The starting design was an antibody Fv modelled against a T9SS type A sorting domain-containing protein from an Ignavibacteria bacterium.

Target sequence: MHQNYPNPFNPRTIINNELRIKNFVVLKVYDIAGREVATLVNDFMPAGKHEVEFNAADLPSGVYFYTLRVTSGQALKAGELEKTLRMVVVR

Starting design: VH: QVQLKQSGAELVRPGASVKLSCKASGYSITYQPTNWLKKRPGQGLEWIARIQPIINYAYYNENFKDKATLTAEKSSSNVYMQLSSLTSEDSAVYFCARNPHRPNSDGPPFMDVWGTGTTVTVSS VL: DIVMTQSQKFMSTSGGDRVSITCKTSQNVNNNLAWFQQKPGQSPKLLIYSASNRHTGVSDRFTGSGSGTEFIFTISYAQSEDLADYFCHQYYAEHRTFGAGTKLELK

Predicted structure:
């Protein structure tokens, strides 16, 4: 998972992710208080590069965090991977 | 309120195609996948496919890969399933159902809201 | 594909009794197992998810148990409004599958 671009942004940004194999993916956005404000992905994703658009038009300006969790697929070896990055909404 | 409204019954000829619709209200279809399922009398439910518009991707049951095609129209909150090369085996009730996302919730991650079903009858 | 087996196609009740329905899976699905109710002419209704968790608004007369490959759904006091088809569903795999169902009928 890479830093979103643009950052800062108004109101749209792209979160890029690459999977080597199919995995179950949870991509969530949190405010600075740790409250979940969006779930962008909560499903299996195919292998490859993915662009996930986030539209923050209904959110106030400020600092937000997005967390990607990747868990094992059905019958394959996999580890849980979690990464959190910071993004800035400018209105 | 969260609802899925499905298009009306279809009577179609063998070999034709039909496009079924599922209109969502009260939530965004962009972030919450929509499943399609088939129910025939005397048989269990069959999962056909689901579409996840946020990544522009659809997941298909291998048995339906050449039969069904899912699309989504975000502006109208519609999800569509096209069934091609219809035969009598395709006569069934077809349901759409959403997989919710639930911020800060342990609720069910699947099929919590269902459409009313669309009956497709393929004439002989 | 994960095969879902409900051994009883029909079950009978005289009302007020305890009814139990078993679902076996061909592979381990952990607790990713749900139970649905479907009445004639209606869409399916989710009752139980994660093997034992009741969905919002579902009566506590409905319970689920089990893990792995064997699961049980129980109605503690069967009532006339409980006459329906009941089927299990696994959501462990990307390819979702369902049991063929058990029809609860009046004796």

Residues are numbered sequentially along each chain, not by an antibody scheme. All structures and binding effects here were predicted computationally, with no experimental measurement.

The heavy chain made most of the contacts, largely with the target's strands. In CDR-H2, heavy R50 formed a salt bridge with target D43, while heavy I54, I55 and Y57 lay against target V52, M45 and P46, respectively. Heavy Y59 rested on target F44 and hydrogen-bonded to its backbone. In CDR-H1, heavy Y31 covered target L40. From CDR-H3, heavy H101 met target T39, and heavy P103 and N104 reached target E36. Light E94, in CDR-L3, paired with target K22 and leaned on target F44.

## Mutant 1

Heavy Y31->M and heavy I55->L made the modelled interaction much weaker. No reliable pose emerged. Both mutations kept hydrophobic side chains where the originals met target L40 and M45, so shape may matter as well as greasiness, though neither was tested alone.

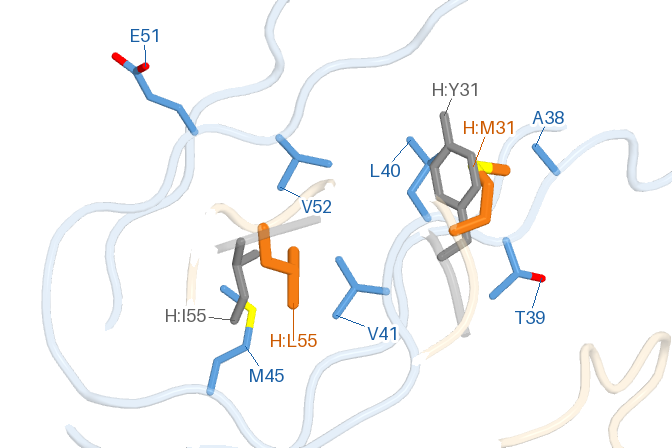
Heavy Y31->M and I55->L near target L40, M45 and V52, with old side chains gray, new ones orange and target residues blue. Throughout, dashed lines are the polar contacts of just the one model drawn; only those that persist from model to model count as bonds in the text.

## Mutant 2

With heavy P33->R and heavy P103->V, the modelled interface deteriorated sharply. Heavy P33 had grazed target D43, and heavy P103 had rested against target E36. Arginine could in principle pair with the aspartate, but the complex could not be placed with confidence. Replacing prolines may have loosened both loops.

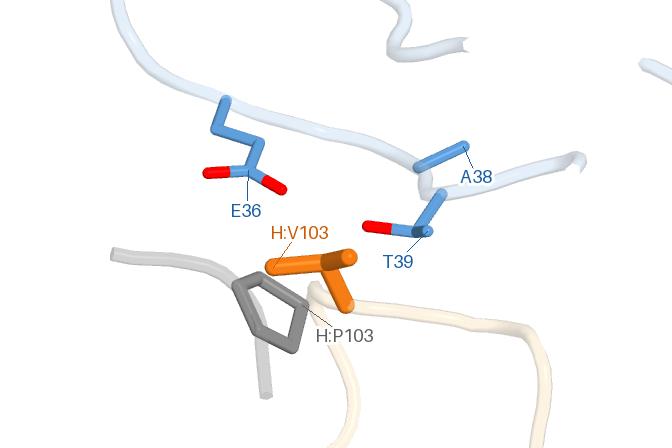
Heavy P103->V beside target E36, A38 and T39.

## Mutant 3

Heavy P103->A with light E94->H gave a weaker modelled interaction. The pose was uncertain, leaving the new contacts unknown. Histidine lacks the negative charge that paired light E94 with target K22, and alanine lacks proline's rigidity; either loss could have contributed.

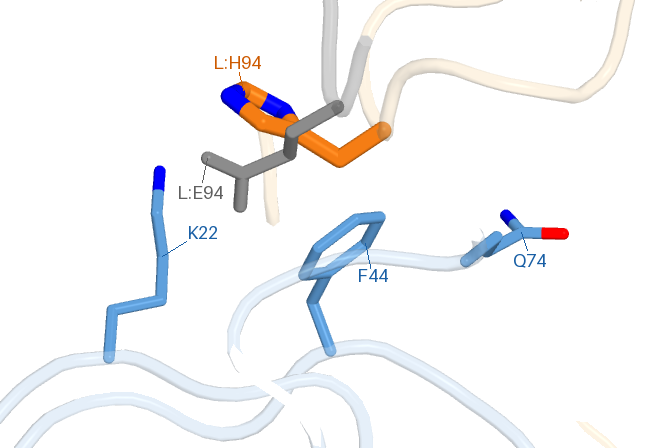
Light E94->H beside target K22, F44 and Q74.

## Mutant 4

Combining heavy I54->W and light Y92->L weakened the modelled interaction greatly. Heavy I54 had fitted against target V52, whereas light Y92 only brushed target F44 and Q74. Tryptophan may have been too bulky against the strand, but there was no dependable pose to check this.

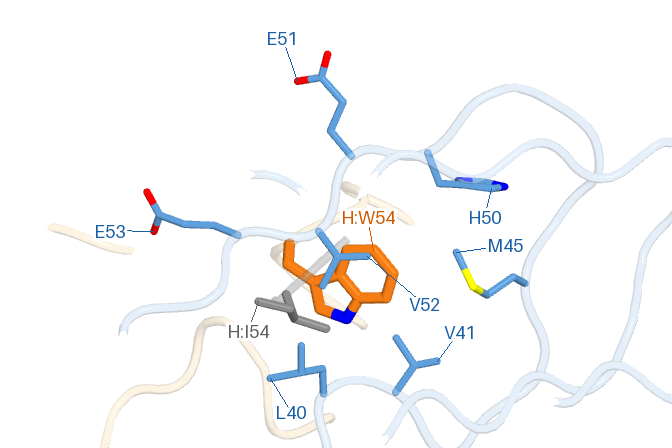
Heavy I54->W among target L40, V41, V52 and E53.

## Mutant 5

Heavy Y31->K and light A93->Y left the modelled interface about as good as the running best, still the starting design. The lysine lost the contact with target L40, and the new tyrosine, like the alanine, only skimmed target F44. The pose shifted, bringing heavy Q52 onto target D43, heavy D106 onto target V26, and heavy S105 into a backbone hydrogen bond with target K28. These gains may have offset the loss.

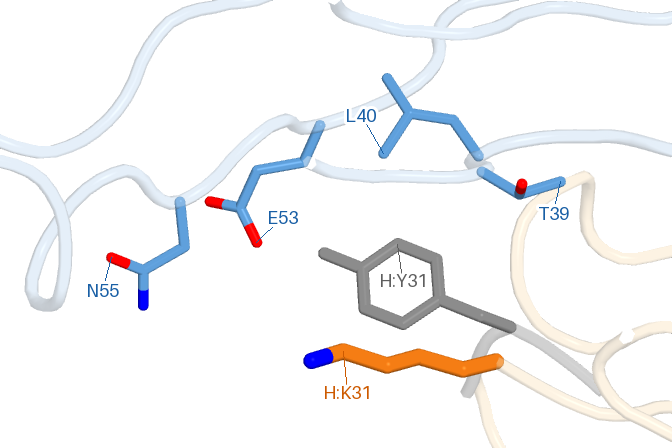
Heavy Y31->K near target L40, E53 and N55.

## Mutant 6

The modelled interaction was essentially unchanged by heavy Y31->D and heavy N104->P. Neither new residue held a steady contact, so the links to target L40 and, through heavy 104, to target E36 disappeared. Heavy H101 also left target T39. In apparent compensation, heavy D106 settled on target V26 and formed salt bridges with target K28 and R69. Neither this mutant nor the previous one was kept.

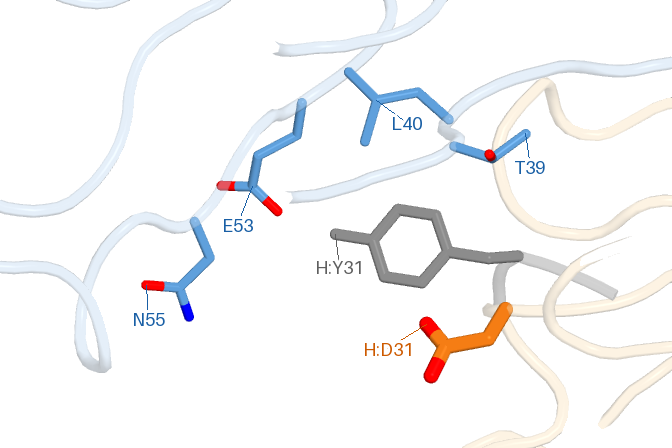
Heavy Y31->D near target T39, L40 and E53.

## Mutant 7

Heavy Y57->D together with heavy Y59->W caused a large deterioration of the modelled interface. No convincing pose remained. Aspartate offers little to replace a ring lying on target P46, and tryptophan lacks the hydroxyl that probably bonded to the target F44 backbone.

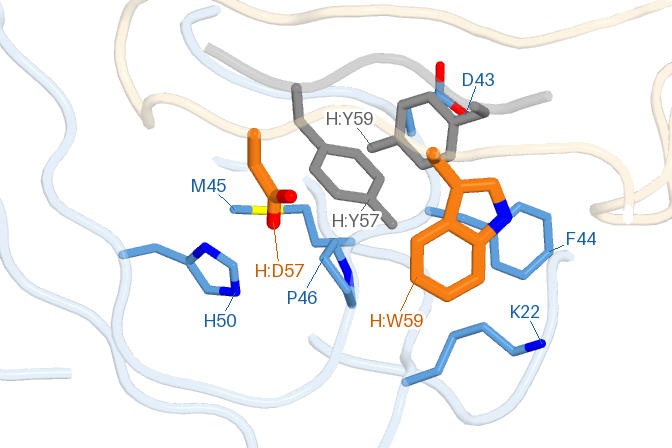
Heavy Y59->W and Y57->D around target F44, M45 and P46.

## Mutant 8

Heavy H101->N and heavy D106->T made the modelled interaction stronger, and this mutant became the running best. The asparagine touched target T39 as the histidine had, and position 106 had no stable contact before or after. The gains lay elsewhere: heavy Y31 hydrogen-bonded to the backbone of target N55, heavy Q52 met target D43, and heavy P103 reached target V37. The smaller residue at 101 may have let the loops settle closer, but the two mutations cannot be separated.

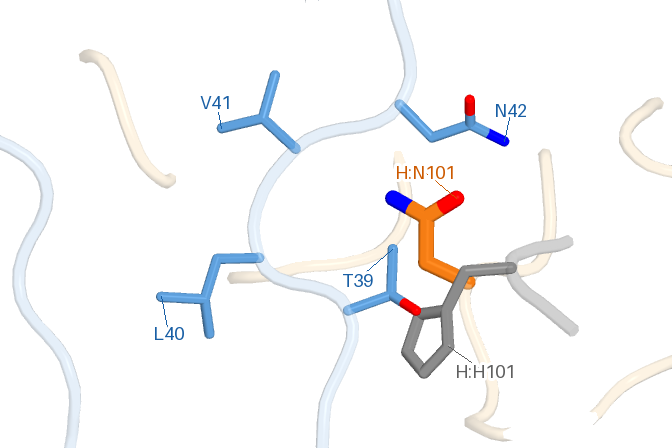
Heavy H101->N beside target T39, L40, V41 and N42.

## Mutant 9

Against the new running best, heavy Y31->H with light E94->R was far weaker in its modelled interaction. The pose could not be established. Heavy Y31 had covered target L40 and bonded to the backbone of target E53 and N55, a reach histidine may lack. The arginine replaced the salt-bridge partner of target K22 with a like charge, a plausible source of repulsion.

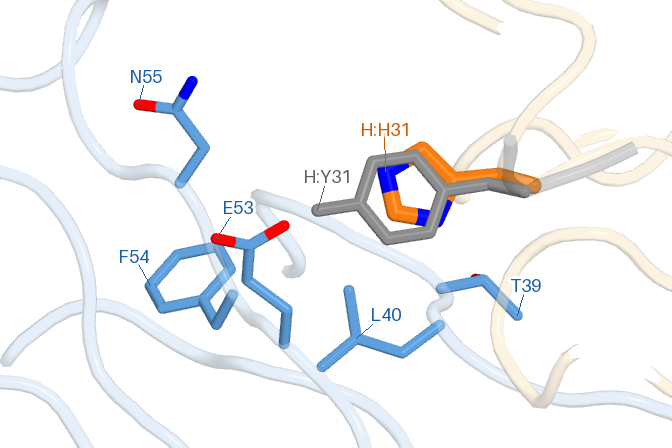
Heavy Y31->H near target L40, E53 and N55.

## Mutant 10

The modelled interface deteriorated severely with heavy P103->I and light E94->W. Heavy P103 had been lying along target E36, V37 and A38, and light E94 against target K22 and F44. Both replacements added hydrophobic bulk, yet gave no trustworthy pose, perhaps because they sacrificed loop rigidity and a charge pair.

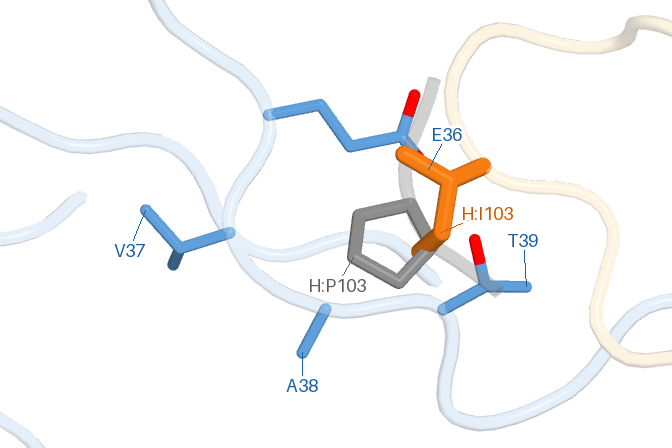
Heavy P103->I alongside target E36, V37 and A38.

## Mutant 11

Heavy Y31->W and heavy P109->K weakened the modelled interaction considerably. Binding geometry was left unresolved. Tryptophan cannot reproduce tyrosine's hydroxyl, although earlier mutants had tolerated losing it. Heavy P109 had no lasting target contact, so any cost there may have come through the shape of CDR-H3.

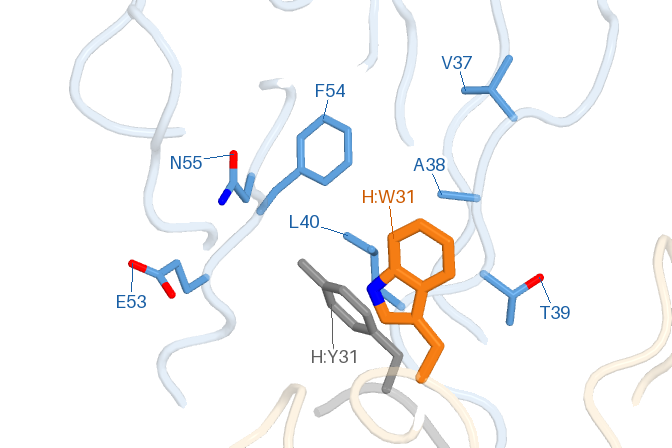
Heavy Y31->W near target L40, E53, F54 and N55.

## Mutant 12

After heavy I55->T and heavy Y57->W, the modelled interface deteriorated. The new residues still met target M45 and P46, respectively, while heavy P103 slipped off target A38. Threonine offers methionine less hydrophobic surface than isoleucine does, which may have mattered: keeping a contact need not preserve its quality.

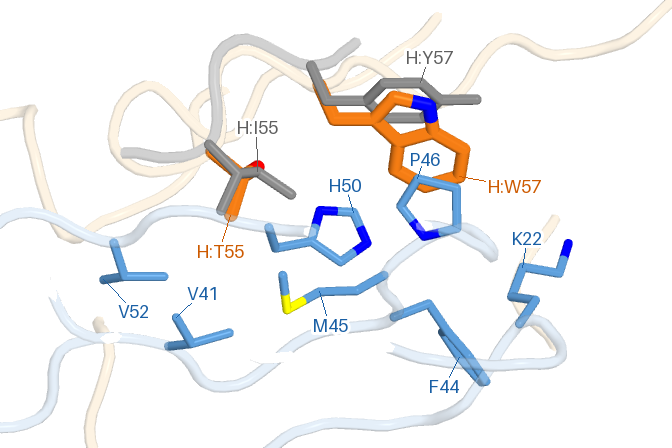
Heavy I55->T and Y57->W beside target M45, P46 and V52.

## Mutant 13

Heavy I54->D with light N30->L produced a much weaker modelled interaction. The complex had no well-defined pose. Light N30, in CDR-L1, had made no consistent contact, but heavy I54 had sat on target V52 and E53. An aspartate there would face a hydrophobic side chain and a like charge, making it the likelier cause.

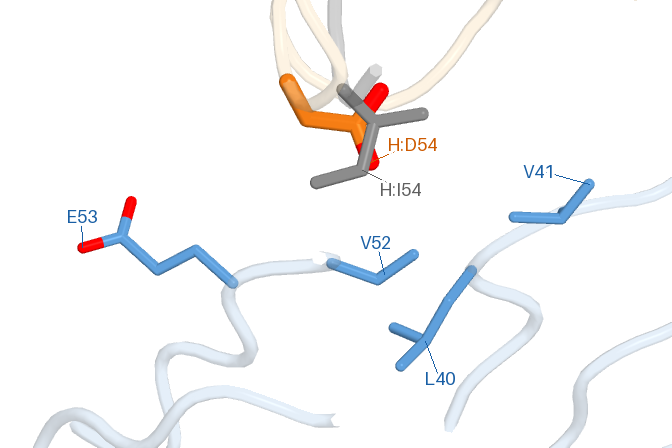
Heavy I54->D, laid onto the earlier design's pose, near target V41, V52 and E53.

## Mutant 14

Introducing heavy P33->I and heavy Y59->K made the modelled interaction weaker. The isoleucine made fuller contact with target D43 than the proline had. The lysine, however, gave up the tyrosine's packing on target F44 and P46 and its backbone hydrogen bond, and brought positive charge near target K22. Heavy Q52, I54 and P103 also lost their contacts with target D43, E53 and A38, respectively.

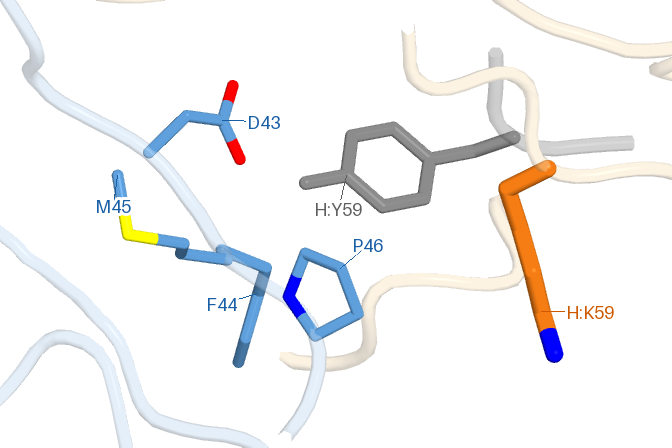
Heavy Y59->K beside target D43, F44 and P46.

## Mutant 15

Heavy N101->Y and heavy P103->Y brought a steep deterioration in the modelled interface. Compact residues had fitted against target T39 and the E36–A38 stretch. Two aromatic rings may have crowded this approach, though the pose was too uncertain to show it.

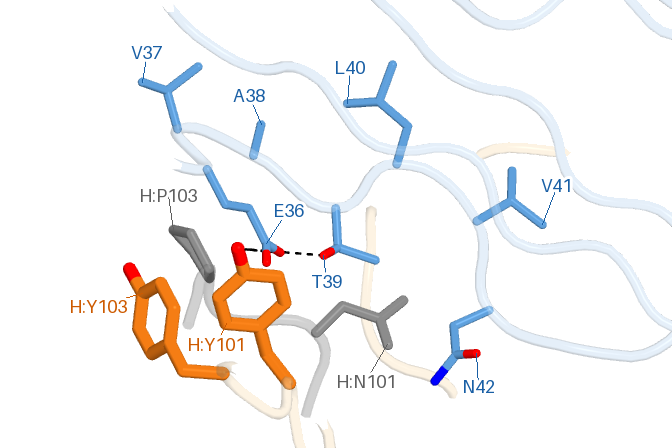
Heavy N101->Y and P103->Y along target E36, V37, A38 and T39.

## Mutant 16

With heavy Q52->K and light Y91->K, the modelled interaction got weaker. Heavy K52 kept the glutamine's contacts with target D43 and the F44 backbone, and added a salt bridge to that aspartate. Light K91 retained a backbone hydrogen bond with target Q74, and heavy P108 reached target F24. But light E94 now sat near the like charge of target D43, heavy Y31 and Y59 lost their bonds to the target N55 and F44 backbones, and heavy I54 left target E53. These costs apparently outweighed the new salt bridge.

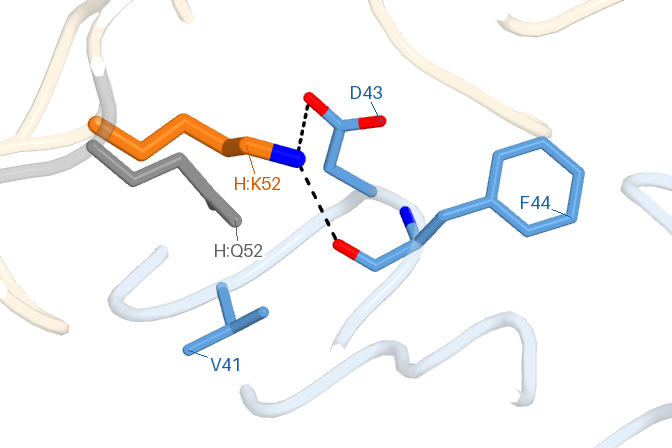
Heavy Q52->K beside target V41, D43 and F44.

## Mutant 17

Heavy Q52->L and heavy G107->D made the modelled interaction much stronger, giving a new running best. Leucine stayed against target D43 but lost the hydrogen bond to the target F44 backbone. Heavy D107 made a backbone hydrogen bond with target N42, where glycine had made no steady contact.

CDR-H3 also changed its footing. Heavy P103 left target E36–A38, heavy R102 and S105 formed backbone hydrogen bonds with target K28, and heavy T106 settled on target V26. Replacing a flexible glycine may have favored this arrangement, while leucine may have suited the edge of the hydrophobic patch. Neither mutation was tested alone.

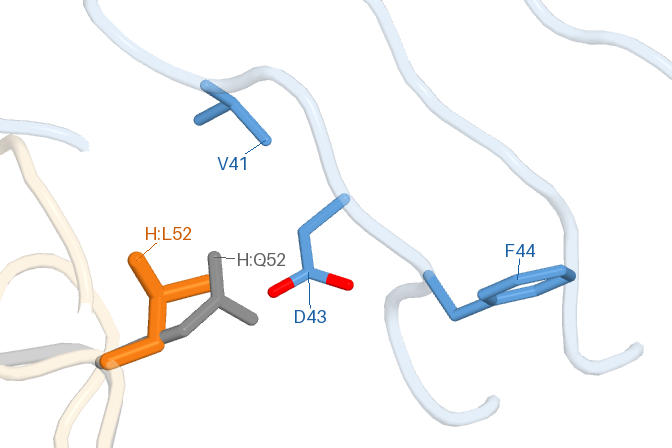
Heavy Q52->L beside target V41, D43 and F44.

## Mutant 18

Heavy N101->T with heavy N104->I caused the modelled interface to deteriorate. Position 101 still touched target T39, and position 104 kept its backbone hydrogen bond with target E36, so the contacts do not explain the decline.

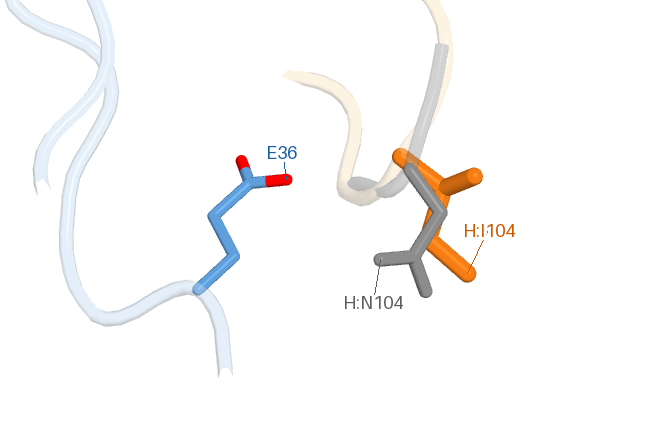
Heavy N104->I beside target E36.

## The final design

Mutant 17 was the best overall, carrying heavy Q52->L, H101->N, D106->T and G107->D with an unchanged light chain. Its modelled interaction was far stronger than the starting design's, and its pose was predicted with confidence.

Final design: VH: QVQLKQSGAELVRPGASVKLSCKASGYSITYQPTNWLKKRPGQGLEWIARILPIINYAYYNENFKDKATLTAEKSSSNVYMQLSSLTSEDSAVYFCARNPNRPNSTDPPFMDVWGTGTTVTVSS VL: DIVMTQSQKFMSTSGGDRVSITCKTSQNVNNNLAWFQQKPGQSPKLLIYSASNRHTGVSDRFTGSGSGTEFIFTISYAQSEDLADYFCHQYYAEHRTFGAGTKLELK

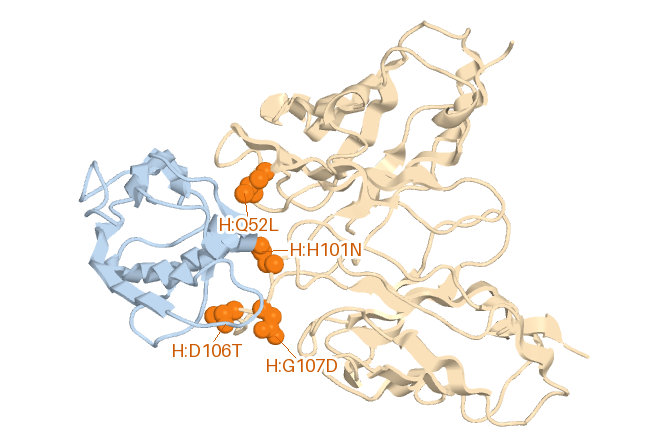
The whole final complex, with the target pale blue, the binder pale orange and side chains that differ from the start as orange spheres.

The predictions favor hydrophobic and aromatic cover from CDR-H2: isoleucines at heavy 54 and 55 for target V52 and M45, and tyrosines at heavy 57 and 59 for target P46 and F44. They retain opposite charges where heavy R50 meets target D43 and light E94 meets target K22, with leucine at heavy 52 alongside D43. Heavy Y31 covers target L40 and bonds to the target E53 backbone, although other contacts could apparently make up for its loss.

In CDR-H3, they favor compact polar residues: heavy N101 at target T39, and heavy T106 against target V26 and hydrogen-bonded to target R69. Backbone hydrogen bonds tie the loop to target K28, E36 and N42, while heavy P108 rests on target F24.

Because mutations came in pairs, the cautions are inferences. The predictions disfavor extra bulk at heavy 54, 101 and 103, acidic residues at heavy 54 and 57, positive charge near target K22, and the loss of loop prolines such as heavy P103.